Redesigning an antibody Fv against an Actinomadura XRE family transcriptional regulator

Target sequence: MPCIFLLKFRRVARMASRITHGPAIKAIRKALGIRQDALAQQVGISKSYLSRIENAVEVPELNATTKRLADRLGVPLDAITYPVPDAALLQESA

Starting Fv: VH: QVQLVQSGAEVKKPGSSVKVSCKASGGSIYVYPFSWVRQAPGQGLEWMGGINPIFDVINYAQKFQGRVTITADESTSTAYMELSSLRSEDTAVYYCARGGLGSPVLVFWGQGTLVTVSS VL: DIQMTQSPSSLSASVGDRVTITCRASQSIESFLNWYQQKPGKAPKLLIYAGSKLQSGVPSRFSGSGSGTDFTLTISSLQPEDFATYYCQQDFTNPRTFGQGTKVEIK

Predicted structure:
């Protein structure tokens, strides 16, 4: 495949971002018996920020913290993320 | 820009219910959190509750727990707030407000809906 | 629930004055504090979020500072359009809560 074609796929994939599925993180963490403050420390965030994520007060896009959370919880990244439609991202930029 | 357009003013009797709508222009509401905030005449702002439609996470302020129901309808791009067992103290302007994607910060506000509760 | 207390409840000021409004949270909210402006008959308008970040389209005479429990909104040189009621609001945790408001009036 030509490089230009691969760049178009990369651009579309980035615009169709995934968001962090905080309620799933909370459910998995509780099922594993992991304390909220312990998980937060292990992935390098405050307990308060993890609590905001878990309770969907804040819904960050997929980021390095989301990846560390998946690793620490022993789950695939898709278990704790959710796809965001491109139309929603385009409306935000307007 | 996103516009939030609310249903019109209502006059209600004590003991009845009111359902206020908040329609988002410009498409889908599924990925955005919504809040409902009221303001009694001459008083401050009071957060009633909010919904995150993508996760179906709903939170109510304890004061309204049991009387308020917040919902969202993706097919019509509309959020709703229903308040039951109305009292005269519920006379207020009711606002819907929305954050950006994933943000709790209330950036976009509806025009407000006056609900008057009188005998 | 986190109680938000604003000071003063009202103030009188002249065009050109530096105006300072304070907001105190009953427990630490880190920097998760927003400031809104509201004019009579209008919806609130976001000015400052995350304690100190200026919302797009808001004049630079508005600034926010503080963290933890004590926060300040400053208007460096009050303009005629700035006579309004100002609210702080925490979004650190649910339920979200507002301060009682500070009315800024013409002297």
């Amino acid at each position: 495949m030509p490089c230009i074609f691969l760049l178009k796929f990369r651009r579309v994939a980035r615009m169709a971002s995934r968001i962090t599925h905080g309620p799933a993180i909370k459910a998995i963490r509780k099922a594993l018996g992991i304390r909220q403050d312990a998980l937060a420390q292990q992935v390098g965030i405050s307990k308060s920020y993890l609590s905001r994520i878990e309770n969907a007060v804040e819904v960050p896009e997929l980021n390095a913290t989301t990846k560390r959370l998946a690793d620490r919880l022993g789950v695939p990244l898709d278990a704790i993320t959710y796809p965001v439609p491109d139309a929603a991202l385009l409306q935000e930029s307007a | 820009q996103v516009q939030l357009v609310q249903s019109g003013a209502e006059v209600k009797k004590p003991g009845s219910s009111v359902k206020v709508s908040c329609k988002a222009s410009g498409g889908s509401i599924y990925v955005y959190p919504f809040s409902w905030v009221r303001q009694a005449p001459g008083q401050g702002l009071e957060w009633m509750g909010g919904i995150n439609p993508i996760f179906d996470v709903i939170n109510y302020a304890q004061k309204f727990q049991g009387r308020v129901t917040i919902t969202a309808d993706e097919s019509t791009s509309t959020a709703y707030m229903e308040l039951s067992s109305l009292r005269s103290e519920d006379t207020a302007v009711y606002y819907c407000a929305r954050g950006g994607l994933g943000s709790p910060v209330l950036v976009f506000w509806g025009q407000g809906t006056l609900v008057t509760v009188s005998s | 629930d986190i109680q938000m207390t604003q000071s003063p409840s009202s103030l009188s000021a002249s065009v050109g004055d530096r105006v300072t409004i304070t907001c105190r949270a009953s427990q630490s909210i880190e920097s998760f504090l927003n400031w809104y402006q509201q004019k009579p008959g209008k919806a609130p308008k976001l000015l400052i979020y995350a304690g100190s970040k200026l919302q797009s389209g808001v004049p630079s005479r508005f600034s926010g500072s503080g963290s933890g429990t004590d926060f300040t909104l400053t208007i460096s040189s009050l303009q005629p359009e700035d006579f309004a009621t100002y609210y702080c609001q925490q979004d650190f945790t649910n339920p979200r809560t507002f301060g009682q408001g500070t009315k800024v009036e013409i002297k």

The site on this regulator combined a loop around Ala56, Val57 and Val59, a helix bearing Ser48 and Arg52, and a patch formed by Ile19, His21, Pro23 and Tyr82. At the start, VH covered the patch and loop while VL met the helix. Antibody residues are labelled VH or VL, unlabelled residues belong to the target, and numbering is sequential along each chain. However plausible, the structures and binding effects described here were only predicted, never measured.

1. The first design was VH S28V + VL P95T, in CDR-H1 and CDR-L3, where neither original residue had a steady target contact. It was far superior to the start by the score and became the parent sequence, the base for further substitutions. VH Val28 only grazed Ala88, and VL Thr95 made no lasting contact. Next door, however, VL Asn94 gained a hydrogen bond to the Asn55 backbone and packing against Val57, while VH Tyr30 lost its hold on Tyr82 and VH Ile54 left Ile19. Removing proline may have let CDR-L3 settle differently, but neither substitution was tested alone.

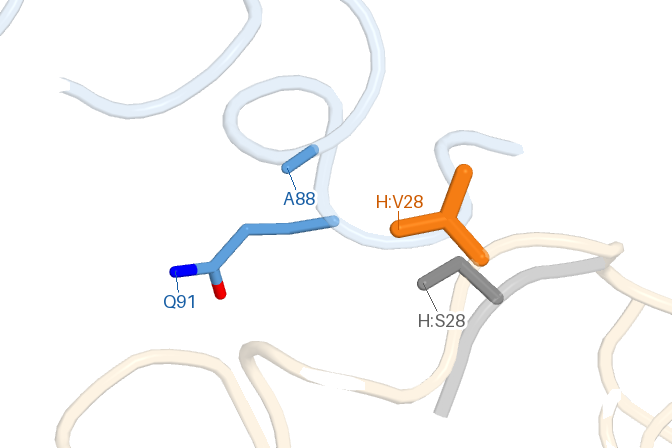
VH S28V near Ala88 and Gln91, with the old side chain gray, the new one orange and target residues blue. These views use one predicted model apiece and draw its polar contacts as dashes; a bond that most other predictions lack is treated as absent in the text.

2. VH I54Y + VL T93D replaced a CDR-H2 isoleucine resting on Tyr82 and a CDR-L3 threonine that brushed Arg52 and Val57. By the score, the pair was inferior to the parent sequence. VH Tyr54 kept Tyr82, reached Ile19 and hydrogen-bonded to the Pro83 backbone, while VL Asp93 stayed peripheral. These contacts did not explain the decline, though a poorly paired charge may have carried a cost.

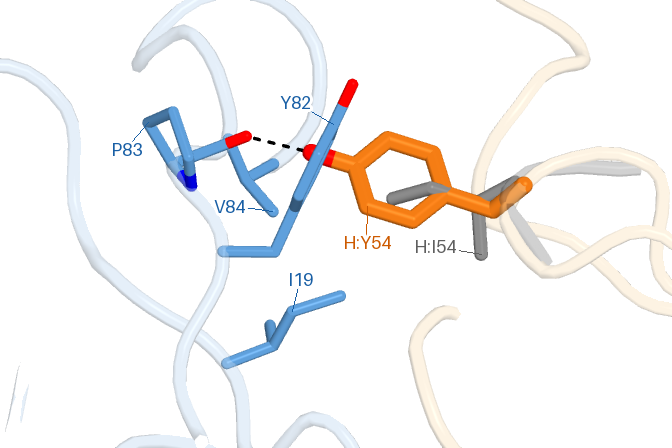
VH I54Y with Ile19, Tyr82, Pro83 and Val84.

3. VL E30D + VL N94H altered two polar contacts: VL Glu30 in CDR-L1 had hydrogen-bonded to Ser48, and VL Asn94 had bonded to the Asn55 backbone while lying against Val57. The design proved far inferior by the score. Both hydrogen bonds survived, VL His94 packed against Asn55, Ala56 and Val57, and VH Ile54 regained Ile19. The cause was not evident from the contacts; the shorter acid or bulkier ring may have introduced strain.

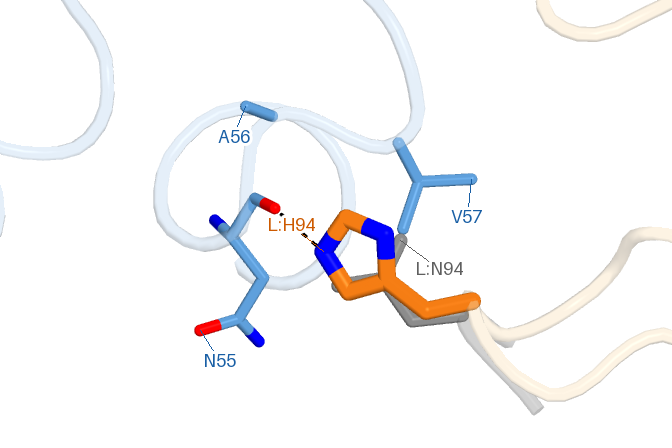
VL N94H beside Asn55, Ala56 and Val57.

4. VL N94K changed only the asparagine that engaged Asn55 and Val57. The score placed it as inferior. The lysine lay against Asn55 but lost the backbone hydrogen bond and the Val57 contact. It also came close to Lys26, suggesting that charge repulsion added to those losses.

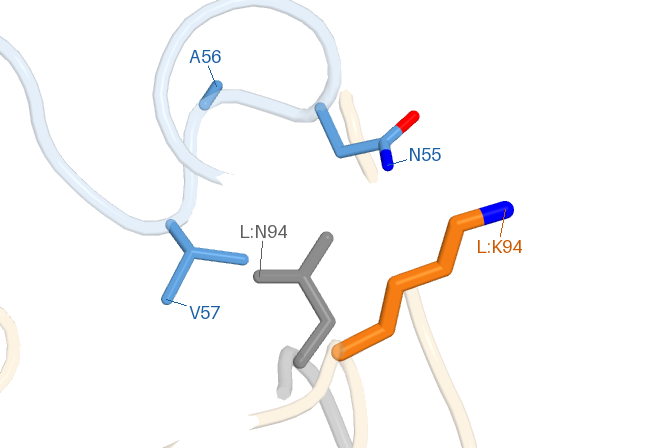
VL N94K beside Asn55, Ala56 and Val57.

5. VH R98Q + VL T93I replaced a CDR-H3 arginine with no consistent target contact and the threonine skimming Arg52 and Val57. The result was far inferior by the score. VL Ile93 packed against Ser48 and Ser51, and the Fv shifted. VH Tyr32 reached Val59 and VH Asn52 engaged Ala56, but Val59 lost its backbone hydrogen bond with VH Gly102 and its contact with VH Phe55. The bond from VH Tyr32 to the Ala88 backbone also broke. The shift probably traded useful anchors for poorer ones.

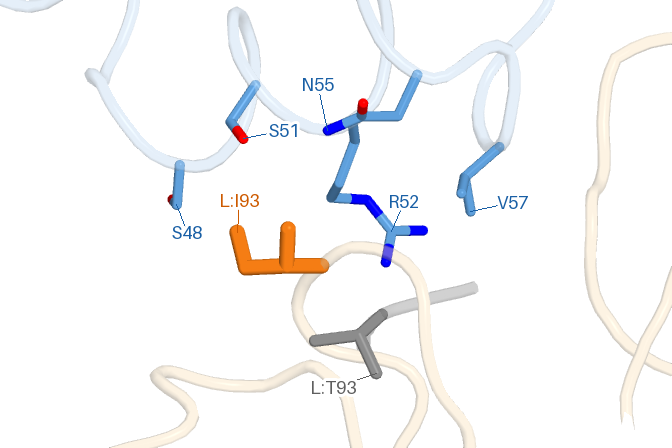
VL T93I among Ser48, Ser51, Arg52, Asn55 and Val57.

6. VH I54V trimmed a carbon from the side chain resting on Tyr82. The score was essentially unchanged, and the parent sequence stayed. Valine still met Tyr82, suggesting that a smaller branched side chain sufficed. Contacts gained elsewhere, with Ala56, Ala88 and Glu92, brought no clear benefit.

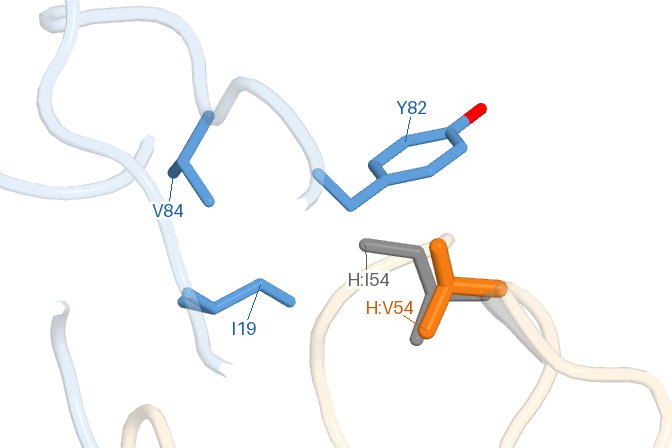
VH I54V with Ile19, Tyr82 and Val84.

7. In CDR-L3, VL F92H exchanged a phenylalanine whose ring lay against Ser48 and Arg52 and whose backbone hydrogen-bonded to Arg52. This design was inferior by the score. Histidine retained that bond and the Ser48 contact, but not the packing against Arg52. VL Asp91 gained a salt bridge to Arg52, while VL Asn94 lost its bond to Asn55. A nonpolar ring probably suited the long arginine side chain better than a smaller, polar one.

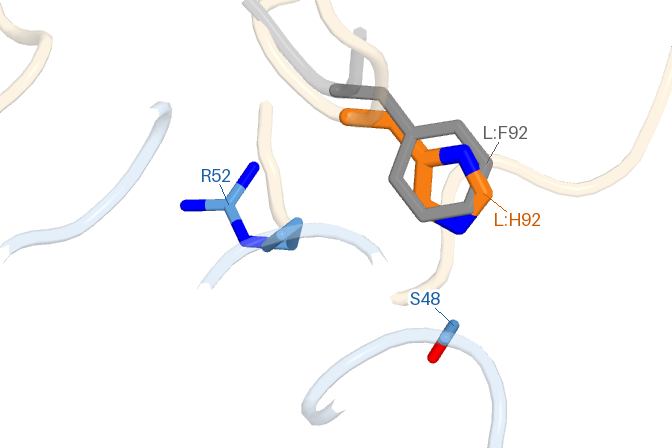
VL F92H with Ser48 and Arg52.

8. VH P104L + VL F92W enlarged both the CDR-H3 proline against Val57 and the ring against Ser48 and Arg52. It came out far inferior by the score. The Fv could not be placed reliably, so its contacts were unknown. Crowding or loss of the proline's rigidity could have been responsible.

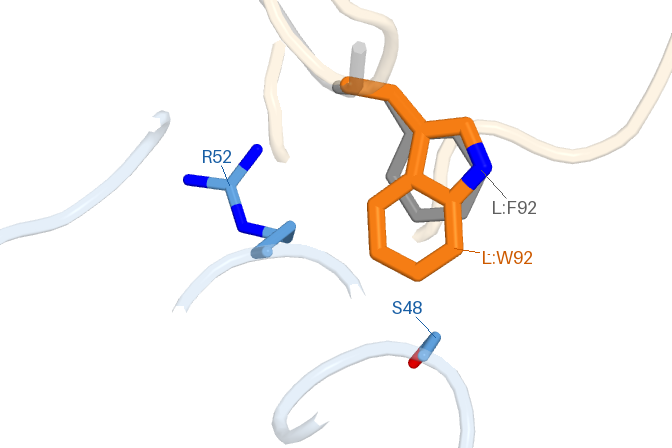
VL F92W laid onto the parent sequence's pose, with Ser48 and Arg52.

9. VH L101V + VL T93G shortened a CDR-H3 leucine touching Leu89 and removed the side chain near Arg52 and Val57. By the score, this was an inferior combination. VH Val101 kept Leu89 and added packing and a backbone hydrogen bond to Glu92. VL Gly93 only brushed Val57, and neighboring VL Asn94 lost its Asn55 and Val57 contacts, perhaps because glycine loosened the loop.

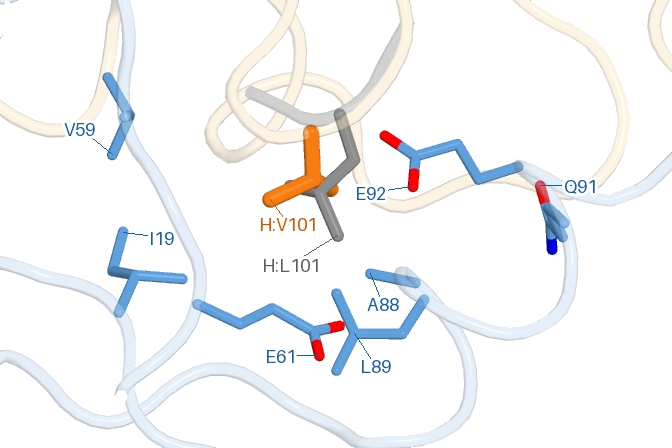
VH L101V with surrounding residues including Val59, Leu89 and Glu92.

10. VL S31K put a positive charge at a CDR-L1 position that had no stable contact with the target. The design scored about level with the parent sequence and was not kept. The lysine found no partner either, which probably explained the tolerance. New hydrogen bonds from VH Tyr32 and VH Arg98 to Gln91 made no evident difference.

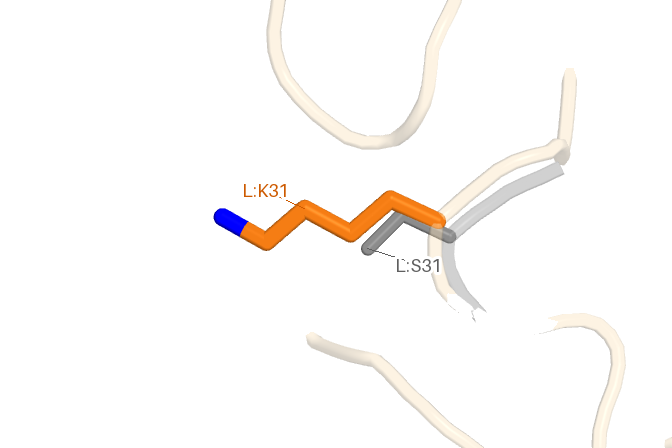
VL S31K, with no target residue close enough to be drawn.

11. VH Y30G + VL D91H removed a CDR-H1 ring that lay against Pro85 and a CDR-L3 aspartate whose backbone bonded to Arg52. The score marked it as far inferior, and no dependable binding geometry emerged. Losing an acid near Arg52 or making CDR-H1 more flexible might have mattered, but the two could not be separated.

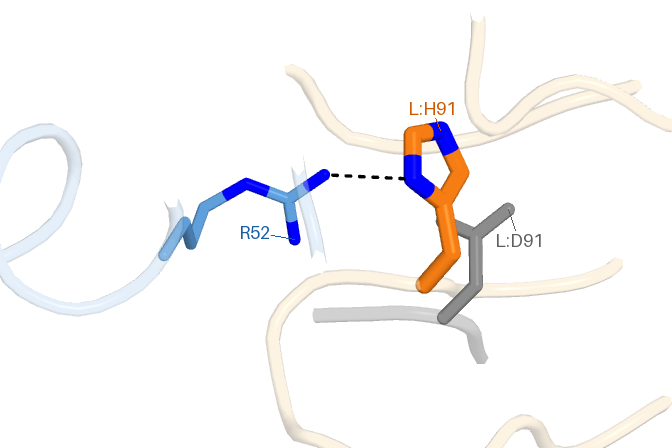
VL D91H next to Arg52.

12. VH I54V + VH G102P revisited the Tyr82 contact and replaced the CDR-H3 glycine that paired backbone to backbone with Val59. Superior by the score, this design became the parent sequence. VH Val54 stayed on Tyr82, while VH Pro102 preserved the Val59 bond and added packing against Pro60. VH Phe55 also reached Ile19, and VH Leu101 met Val59. Since VH I54V alone had been neutral, the proline probably supplied the gain, perhaps by stiffening the loop while its carbonyl accepted the hydrogen bond.

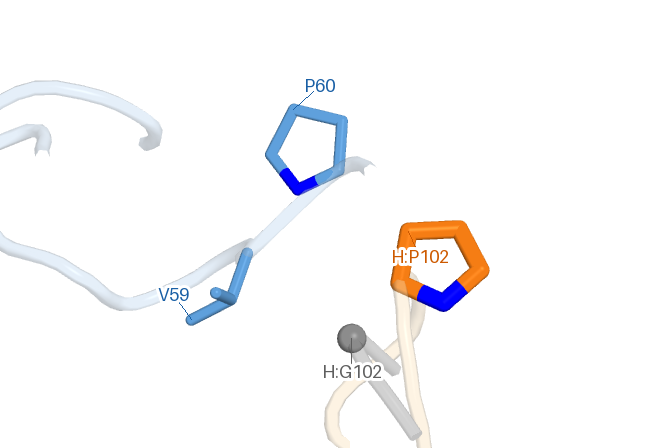
VH G102P with Val59 and Pro60.

13. VH Y30R + VL T93D placed charges at two glancing contacts, the tyrosine along Tyr82 to Pro85 and the threonine by Arg52 and Val57. It was inferior to the new parent sequence by the score. VH Arg30 hydrogen-bonded to Tyr82 and VL Asp93 remained marginal, but VL Phe92 lost its packing against Arg52. That loss echoed design 7 and may have contributed.

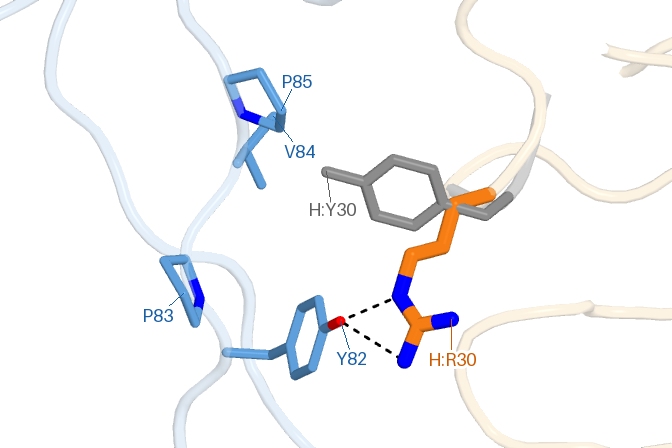
VH Y30R alongside Tyr82, Pro83, Val84 and Pro85.

14. VH N52L made a CDR-H2 residue nonpolar where it lightly touched Ala56 and Val59. The substitution was superior by the score and entered the parent sequence. Leucine touched the same pair just as lightly, and VH Phe55 lost its packing against both, so the contacts offered no clear explanation. Possibly a hydrocarbon was cheaper than an amide to shield from water beside these nonpolar residues.

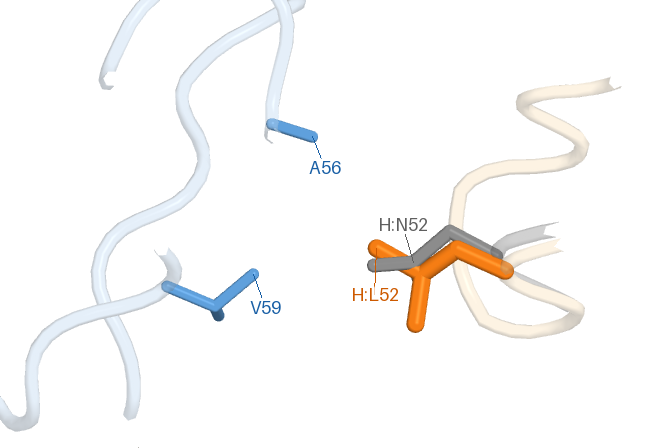
VH N52L near Ala56 and Val59.

15. VH F55Y + VH P104K added a hydroxyl to the CDR-H2 ring nestled among Ile19, His21, Pro23 and Tyr82, and replaced the proline on Val57. By the score it was far inferior, and its position on the target was uncertain. Both substitutions brought polar groups to largely nonpolar contacts, so either might have been disruptive.

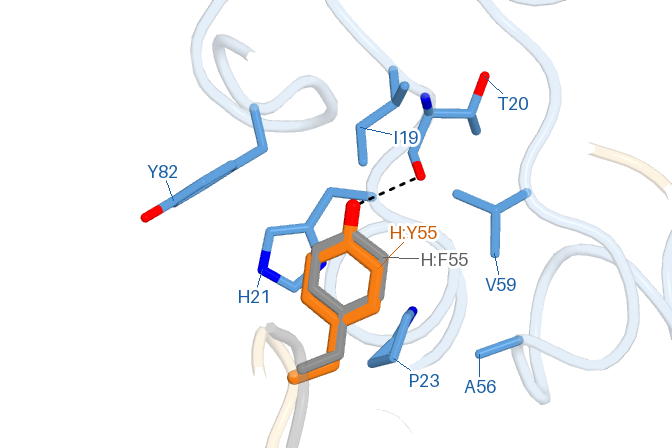
VH F55Y with surrounding residues including Ile19, His21, Pro23 and Tyr82.

16. VH Y32H + VL F32Y swapped rings in CDR-H1 and CDR-L1. VH Tyr32 had hydrogen-bonded to Gln91 and the Ala88 backbone and leaned on Glu92, while VL Phe32 lay against Arg52. The score was comparable, so the parent sequence stood. VH His32 kept the Ala88 bond and packed there, giving up Gln91 and Glu92, and VL Tyr32 stayed on Arg52. Both new rings apparently preserved enough of the old roles.

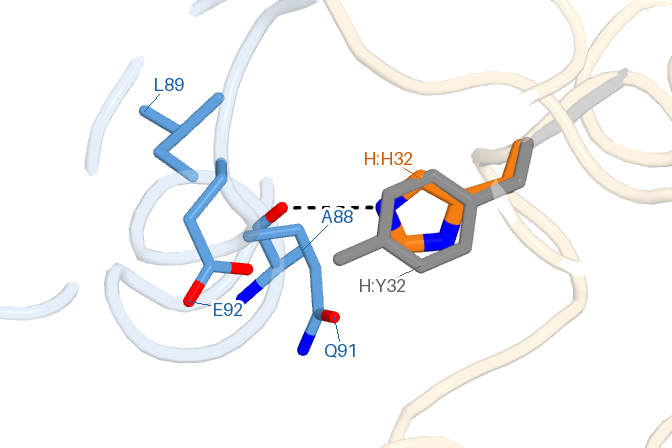
VH Y32H with Ala88, Leu89, Gln91 and Glu92.

The best overall was design 14, carrying VH S28V + VH N52L + VH I54V + VH G102P + VL P95T. It was far superior to the start by the score, and its interface was predicted with confidence.

Final Fv: VH: QVQLVQSGAEVKKPGSSVKVSCKASGGVIYVYPFSWVRQAPGQGLEWMGGILPVFDVINYAQKFQGRVTITADESTSTAYMELSSLRSEDTAVYYCARGGLPSPVLVFWGQGTLVTVSS VL: DIQMTQSPSSLSASVGDRVTITCRASQSIESFLNWYQQKPGKAPKLLIYAGSKLQSGVPSRFSGSGSGTDFTLTISSLQPEDFATYYCQQDFTNTRTFGQGTKVEIK

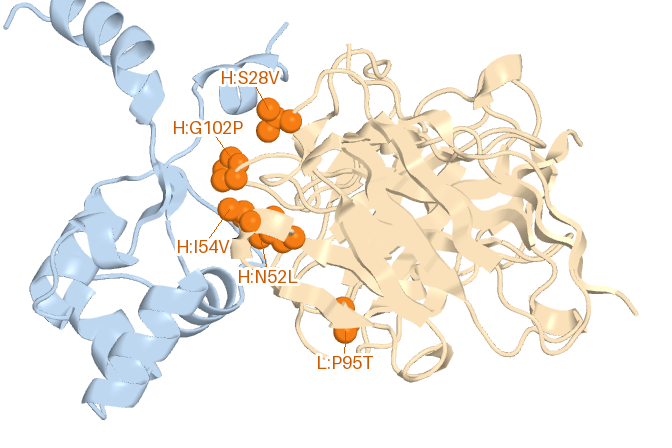
The final complex, with the target pale blue, the Fv pale orange and side chains that differ from the start as orange spheres.

On the target's central loop, the predictions favored a rigid, nonpolar CDR-H3: VH Leu101 against Val59, VH Pro102 bonded to the Val59 backbone and touching Pro60, and VH Pro104 against Val57. In CDR-H2 they favored leucine at VH 52, valine or isoleucine at VH 54 against Tyr82, and phenylalanine at VH 55 in the patch around Ile19. At the edge, VH Val31 met Val84, VH Tyr32 bonded to Ala88 and Gln91, and VH Arg98 formed a salt bridge with Glu92.

Around Ser48 and Arg52, the favored arrangement kept an aromatic ring at VL 32, phenylalanine at VL 92, and the acids VL Glu30 and VL Asp91, with the small, neutral VL Asn94 reaching the Asn55 backbone. The predictions disfavored lysine at VL 94 and histidine at VL 92. Every design that replaced VL Thr93 or VH Pro104 was also inferior, although each carried another substitution. Overall, they favored preserving these anchors and adjusting the loops around them, since extra contacts alone did not reliably improve predicted binding.